Interviewer: The target is the sulfurtransferase TusA from Hyphomicrobiales.

Target sequence: MTDAPPVLDLSGLKCPLPVLRTRKALRGLEPGAQLTVLCTDPVSVIDIPHLVTQEGDRLVSQGRDEGVFRFTIEKGGA

Starting antibody Fv, numbered sequentially along each chain: VH: QVQLVQSGGGVVQPGRSLKLSCLASGYTFTDYPMNWVKQRPGRGLEWIGRINPKYLVIHYNQDFKDRFTISRDKSKNTLYLQMNSLRPEDTAVYYCAREDHDGLDDWGQGTLVTVSS VL: DIQMTQSPSTLSASVGDRVTITCKASENIDDDVSWYQQKPGKAPKLLIYGASTLQTGVPSRFSGSGSGTDFTLTISSLQPDDFATYYCGQILLIPYTFGQGTKVEVK

The predicted pose of the binder on its target:
């Protein structure tokens, strides 16, 4: 399948919800699967990358557009 | 008391356009994502799209993204669905629904759109 | 996309029966399932969210369970008001998806 990664849209949510929701979604993914996360809480710029490292996953890319932060994450094997 | 009051439906010929409205009251409009959901007669629920009215983050079901546009007017607490190039299979009841955390917790009364020659 | 598959499609039952409806997600969604009740001519009504939490005002005879991919809605003792169509849905990942519905009708 060539579908785009599923999107977890956490816009409007504030700490700690973006981290809690992202962790939950990542733990449901198979290794190698990707997830795009959208956030608007500025703390997410620190917290989401930190979570990705804690889970042993990989931050494929990140970006920002008009106050919306985007993170593409790949689930790690272990 | 949360209320979502819908309007704008009707009977139209194929190829025409309609704009549906969903007026929200009883809560802070920009604090909750809003969704449009389609239900064909005698059929199940089909998600059309979602908007965060504060940040204008919009997502569409791929089946509708080339013909339907979601928008809102914050000053009027109103959500819109612009439907273009209507087809007979677009005949359905269209619902707006408020999203709260883990569910669609409040729904409008539904707007019937009939696309018939 | 996450597919939500309900069973059965139609269920005939009598007042007082225990009714069980199942919903299977094509991918692990943890407990992010919601259940809706819809009566003819009316909008859907949220019954349960987070797999097992009752929405305010929903009678305690309704309950939900499950996690991962397999979820169940149970009505412990069916009442006349409970004849309706029930849907499961997931609003975790875009695109949002619903099961095809289960109609609970008079036996």
């Amino acid at each position: 399948m060539t579908d785009a990664p599923p999107v977890l849209d956490l816009s409007g949510l504030k700490c700690p919800l973006p981290v809690l929701r992202t962790r939950k979604a990542l733990r449901g993914l198979e290794p190698g699967a990707q997830l795009t996360v959208l956030c608007t809480d500025p703390v997410s710029v620190i917290d989401i990358p930190h979570l990705v490292t804690q889970e042993g996953d990989r931050l494929v890319s990140q970006g920002r557009d008009e106050g919306v932060f985007r993170f593409t994450i790949e689930k790690g094997g272990a | 008391q949360v209320q979502l009051v819908q309007s704008g439906g009707g009977v139209v010929q194929p190829g025409r356009s309609l704009k549906l409205s969903c007026l929200a009251s009883g809560y802070t409009f920009t604090d909750y994502p809003m969704n449009w959901v389609k239900q064909r007669p005698g059929r199940g629920l089909e998600w059309i799209g979602r908007i965060n009215p504060k940040y204008l983050v919009i997502h569409y079901n791929q089946d509708f993204k080339d013909r339907f546009t979601i928008s809102r007017d914050k000053s009027k607490n109103t959500l819109y669905l612009q439907m273009n190039s209507l087809r007979p299979e677009d005949t359905a009841v269209y619902y707006c629904a408020r999203e709260d955390h883990d569910g669609l917790d409040d729904w409008g009364q539904g707007t019937l759109v009939t696309v018939s020659s | 996309d996450i597919q939500m598959t309900q069973s059965p499609s139609t269920l005939s039952a009598s007042v007082g029966d225990r009714v069980t409806i199942t919903c299977k997600a094509s991918e692990n969604i943890d407990d992010d399932v919601s259940w809706y009740q819809q009566k003819p001519g009316k909008a859907p009504k949220l019954l349960i969210y987070g797999a097992s939490t009752l929405q305010t005002g929903v009678p305690s005879r309704f309950s939900g369970s499950g996690s991962g991919t397999d979820f169940t809605l149970t009505i412990s003792s069916l009442q006349p008001d409970d004849f309706a169509t029930y849907y499961c849905g997931q609003i975790l990942l875009i695109p949002y998806t619903f099961g095809q519905g289960t109609k609970v009708e008079v036996k």

Designer: All structures and outcomes here are computed, and none is measured by experiment.

Interviewer: Can the heavy-chain Arg50→Asn variant out-bind the starting design?

Designer: No, it is predicted to fall short. Arg50, in CDR-H2, lies against the target's Asp9 and forms a salt bridge with it. The shorter, neutral asparagine makes no lasting contact. Heavy-chain Asn52 also loses its hydrogen bonds to the target's Ser11, while heavy-chain His101 picks up contact with the target's Leu13. The likeliest cost is leaving Asp9 without its positive partner.

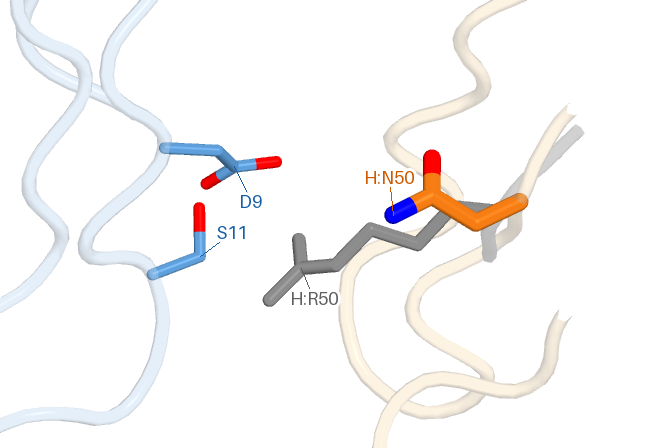
Heavy-chain Arg50→Asn near the target's Asp9 and Ser11, with the old side chain gray, the new one orange and target residues blue. Only one of the repeated predictions is pictured each time, with dashes for its possible hydrogen bonds; some don't hold up in repeat predictions, and the text doesn't count them.

Interviewer: Tell me whether light-chain Asp31→Ser improves affinity.

Designer: No, predicted affinity drops. Asp31, in CDR-L1, pairs its negative charge with Lys24 on a target helix, whereas serine has no steady hold on the target. Light-chain Asp32 also stops nestling against Lys24, and heavy-chain Asp102 loses its salt bridge to the target's Arg21. Removing this charge seems to loosen the wider grip on the helix.

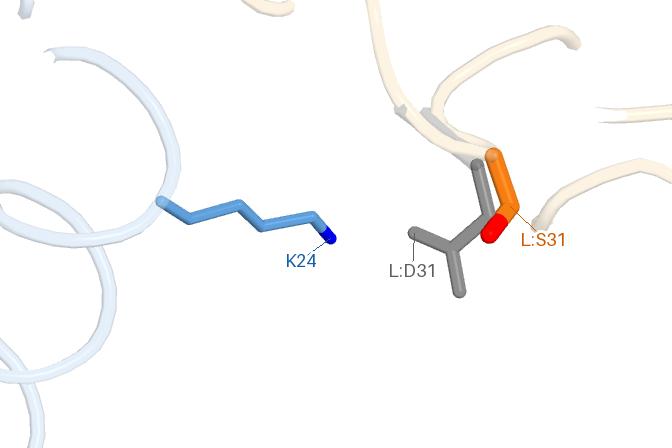
Light-chain Asp31→Ser beside the target's Lys24.

Interviewer: Is the binder improved by light-chain Ile94→His?

Designer: It appears not; predicted binding is much worse. Ile94, in CDR-L3, rests on Val7 in a target strand, and their backbones share a hydrogen bond. With histidine, no reliable bound arrangement emerges, so there are no new contacts to read. A polar ring may suit valine poorly and unsettle that backbone pairing.

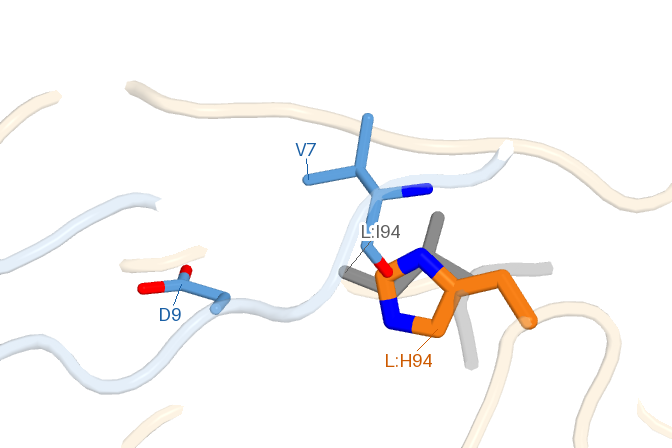
Light-chain Ile94→His with the target's Val7 and Asp9.

Interviewer: Can light-chain Leu92→Gly out-bind the parent, our best design so far?

Designer: Yes, it is predicted to, and this variant becomes the parent. Position 92 in CDR-L3 only grazes the target's Val7 and Leu8, with either residue. Light-chain Asp32 loses its close packing on the target's Lys24 but keeps the salt bridge. These contacts don't explain the gain, though glycine might let the loop settle more comfortably.

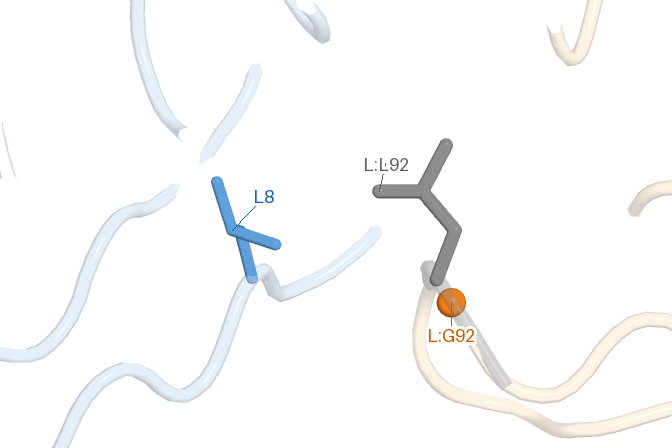
Light-chain Leu92→Gly near the target's Leu8.

Interviewer: Does heavy-chain His59→Phe raise affinity?

Designer: No, predicted affinity drops sharply. His59, in CDR-H2, sits against the target's Asp9 and hydrogen-bonds to it. Phenylalanine keeps a ring but has no nitrogen to serve that carboxylate, and the variant has no trustworthy modelled placement on the target. The missing polar partner is a plausible cause.

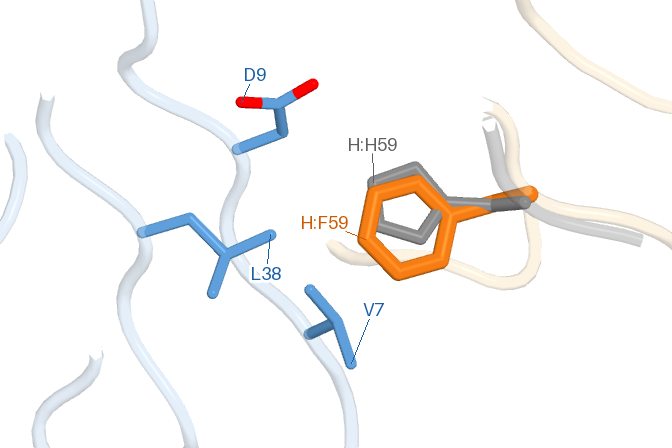
Heavy-chain His59→Phe with the target's Val7, Asp9 and Leu38.

Interviewer: Is the binder improved by heavy-chain Asn52→His?

Designer: It appears so in the prediction, and the swap joins Gly92 in the parent. Asn52, in CDR-H2, hydrogen-bonds to the target's Ser11, including its backbone. Histidine gives up those bonds and lies against Ser11 instead. Perhaps a ring covers this loop better; exposed hydrogen bonds can be worth little, because water offers them too.

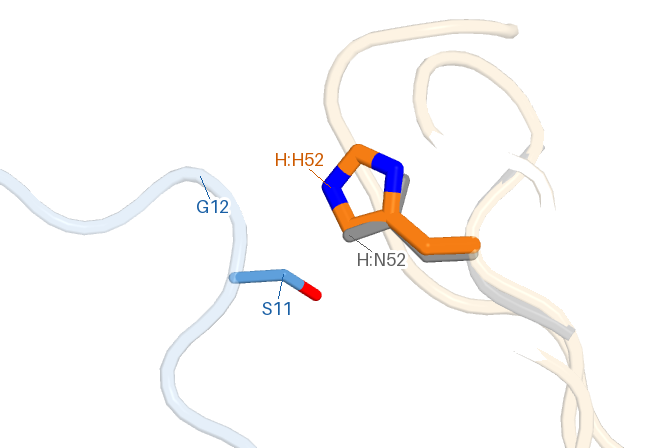
Heavy-chain Asn52→His beside the target's Ser11 and Gly12.

Interviewer: Can the light-chain Asp31→Trp variant beat the parent?

Designer: No, it falls short in the model. Tryptophan rests against the target's Lys24, but aspartate's salt bridge is gone. Taken with the serine result, this suggests that the position needs charge, and that a large contact surface is no substitute.

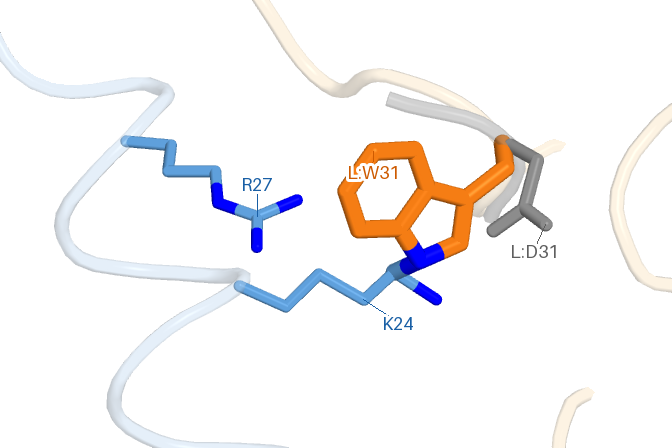
Light-chain Asp31→Trp with the target's Lys24 and Arg27.

Interviewer: Tell me whether light-chain Asp31→Pro improves affinity.

Designer: No, computed affinity falls steeply. Proline also touches the target's Lys24 without a salt bridge, and neighboring light-chain Asp30 loses its contact with that lysine. Every replacement so far removes the charge. Proline additionally restricts the backbone, which could distort CDR-L1 and account for the larger loss.

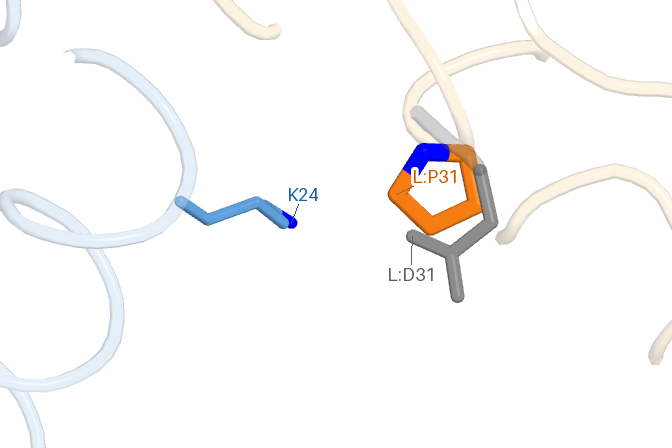
Light-chain Asp31→Pro beside the target's Lys24.

Interviewer: Is the binder improved by heavy-chain Tyr55→Phe?

Designer: It appears not; predicted binding is about the same, so the parent keeps tyrosine. In CDR-H2, Tyr55 lies across the target's loop residues Ser11, Gly12 and Thr40, and phenylalanine covers the same patch. The ring seems to do the work, with little help from the hydroxyl.

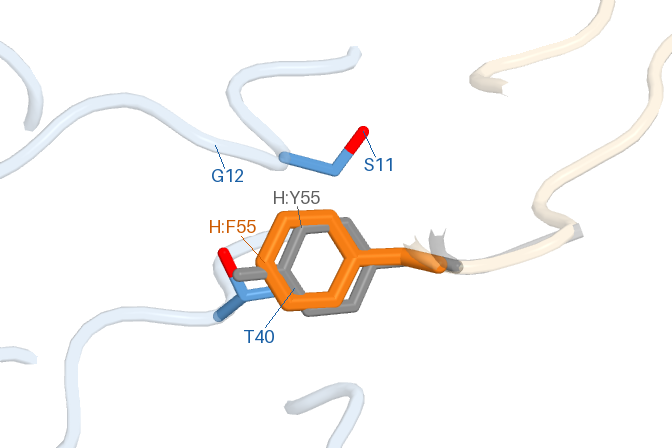
Heavy-chain Tyr55→Phe with the target's Ser11, Gly12 and Thr40.

Interviewer: Can light-chain Asp30→Asn out-bind the parent?

Designer: Yes, by the prediction it can, and it is carried forward with light-chain Gly92 and heavy-chain His52. Asp30, in CDR-L1, leans on the target's Lys24 without forming a salt bridge. Asparagine keeps that contact and adds a hydrogen bond to the lysine's backbone, while light-chain Asn28 gains one to the backbone of the target's Gly28. An amide can donate to a backbone carbonyl, which a charged aspartate cannot, and that probably helps here.

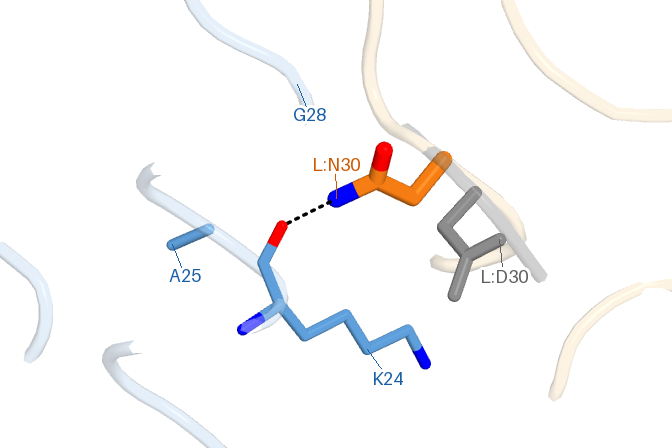
Light-chain Asp30→Asn with the target's Lys24, Ala25 and Gly28.

Interviewer: Does heavy-chain Tyr55→Pro increase affinity?

Designer: No, expected affinity drops a long way. Tyrosine covers the target's Ser11, Gly12 and Thr40, but the proline variant yields no dependable complex. Proline removes the flat aromatic surface and may also bend CDR-H2, the loop that holds the target's Asp9.

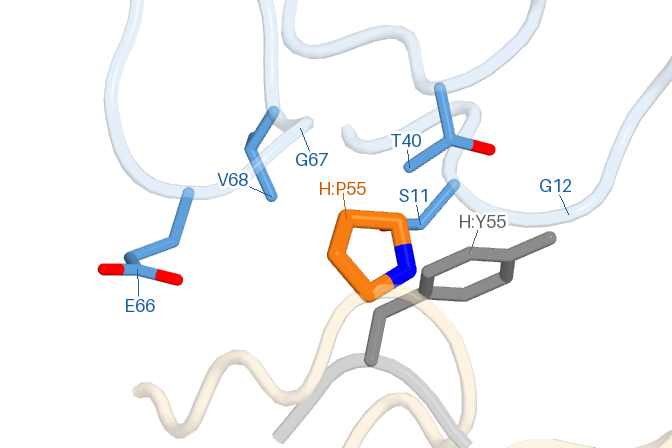
Heavy-chain Tyr55→Pro, laid onto the parent's pose, with the target's Ser11, Gly12, Thr40, Glu66, Gly67 and Val68.

Interviewer: Is the binder improved by heavy-chain His59→Tyr?

Designer: It appears not; modelled binding worsens. Tyrosine contacts the target's Val7 and Leu38 and gives up histidine's packing and hydrogen bond with Asp9. Although it has a hydroxyl, that group doesn't take over the bond. The new hydrophobic contacts apparently fail to repay the loss.

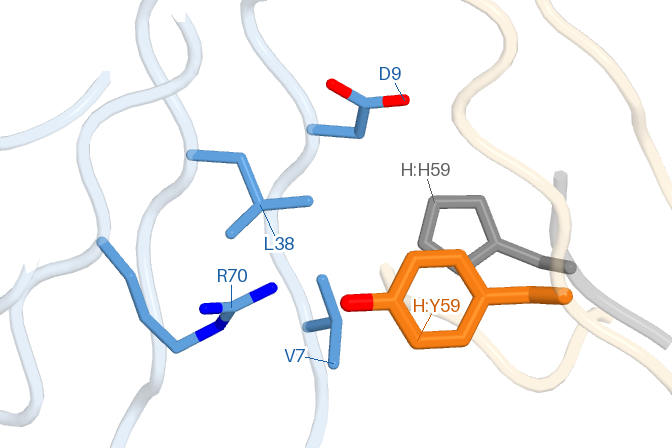
Heavy-chain His59→Tyr with the target's Val7, Asp9, Leu38 and Arg70.

Interviewer: Can the heavy-chain Tyr55→Leu variant outdo the parent?

Designer: No, it is expected to fall short. Leucine still reaches the target's Ser11 and Thr40 but misses Gly12, and heavy-chain Val57 loses contact with the target's Val68. Since phenylalanine holds level, being hydrophobic seems insufficient. A flat ring can lie close over glycine in a way that a branched side chain may not.

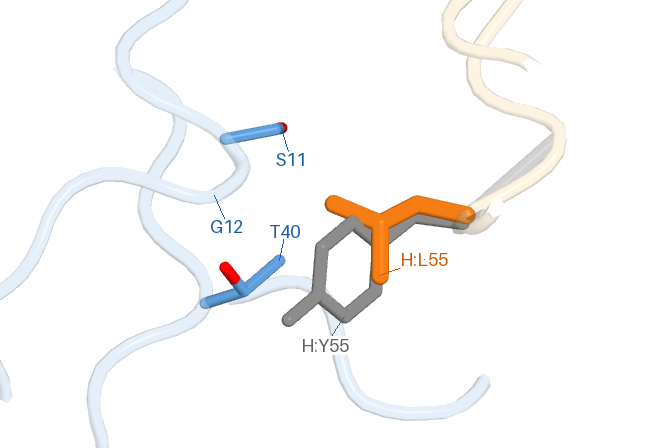
Heavy-chain Tyr55→Leu with the target's Ser11, Gly12 and Thr40.

Interviewer: Tell me whether heavy-chain His59→Ile improves affinity.

Designer: No, predicted affinity drops. Isoleucine settles against the target's Val7 and leaves Asp9. Phenylalanine, tyrosine and isoleucine all do worse than histidine, and none shows its hydrogen bond, which points to that bond as the position's job. The contacts don't reveal why phenylalanine fares so much worse.

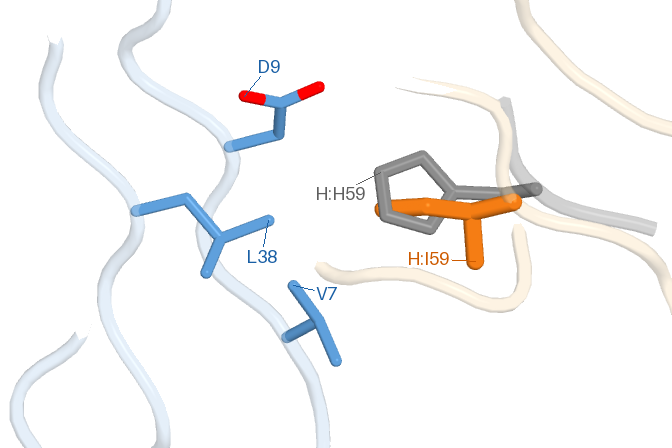
Heavy-chain His59→Ile with the target's Val7, Asp9 and Leu38.

Interviewer: Is the binder improved by light-chain Asp32→Glu?

Designer: It appears not; computed binding worsens. Asp32, in CDR-L1, forms a salt bridge with the target's Lys24, and the longer glutamate reaches both Lys24 and Arg21. That looks like a gain, so the contacts don't account for the outcome. Possibly the more flexible side chain costs more to hold in place.

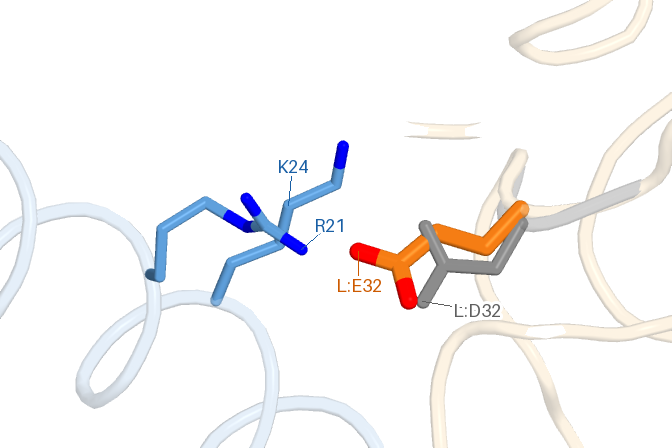
Light-chain Asp32→Glu with the target's Arg21 and Lys24.

Interviewer: Can heavy-chain His101→Ser out-bind the parent?

Designer: No, the prediction is roughly a tie, and histidine stays. His101, in CDR-H3, only brushes the target's Leu13 and Arg21, and serine makes no persistent contact. The position seems to contribute little with either residue.

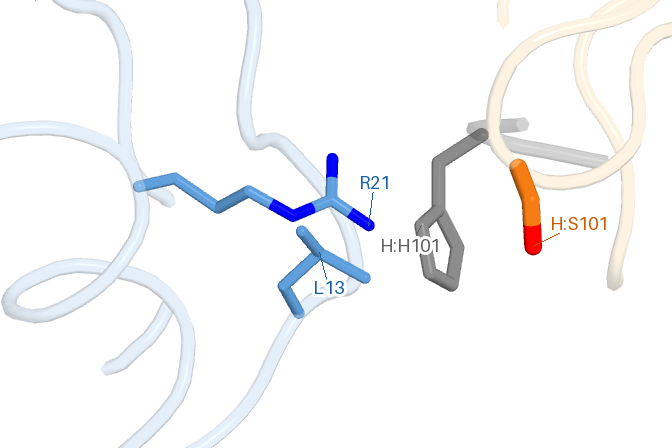
Heavy-chain His101→Ser near the target's Leu13 and Arg21.

Interviewer: Which design comes out best overall?

Designer: The one combining light-chain Leu92→Gly, heavy-chain Asn52→His and light-chain Asp30→Asn. It is predicted to bind far better than the starting design, with a confidently modelled interface.

Its sequence is: VH: QVQLVQSGGGVVQPGRSLKLSCLASGYTFTDYPMNWVKQRPGRGLEWIGRIHPKYLVIHYNQDFKDRFTISRDKSKNTLYLQMNSLRPEDTAVYYCAREDHDGLDDWGQGTLVTVSS VL: DIQMTQSPSTLSASVGDRVTITCKASENINDDVSWYQQKPGKAPKLLIYGASTLQTGVPSRFSGSGSGTDFTLTISSLQPDDFATYYCGQIGLIPYTFGQGTKVEVK

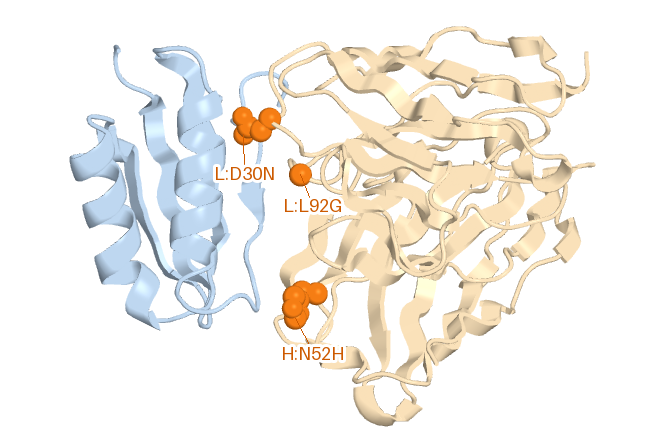
The whole final complex, with the target pale blue, the binder pale orange and side chains that differ from the start as orange spheres.

Interviewer: What does this target want from a binder?

Designer: At the target's Asp9, the predictions favor a positive charge and a hydrogen-bonding partner, supplied by heavy-chain Arg50 and His59. Over the nearby Ser11, Gly12 and Thr40 they favor rings: histidine at heavy-chain 52, and tyrosine or phenylalanine at heavy-chain 55.

On the target's helix, they favor short acidic side chains at light-chain 31 and 32 for Lys24, with a neutral amide at light-chain 30 to bond to its backbone. Heavy-chain Asp102 pairs with the target's Arg21, though no round tests it directly.

Along the target's strand, they favor isoleucine over histidine at light-chain 94, whose backbone pairs with Val7, and glycine over leucine at light-chain 92. Between them, Leu93, also untested, rests on the target's Pro6 and Leu8.

The predictions argue against proline at light-chain 31 or heavy-chain 55, against trading the polar contacts with the target's Asp9 or Lys24 for hydrophobic ones, and against lengthening light-chain Asp32 for the sake of an extra salt bridge.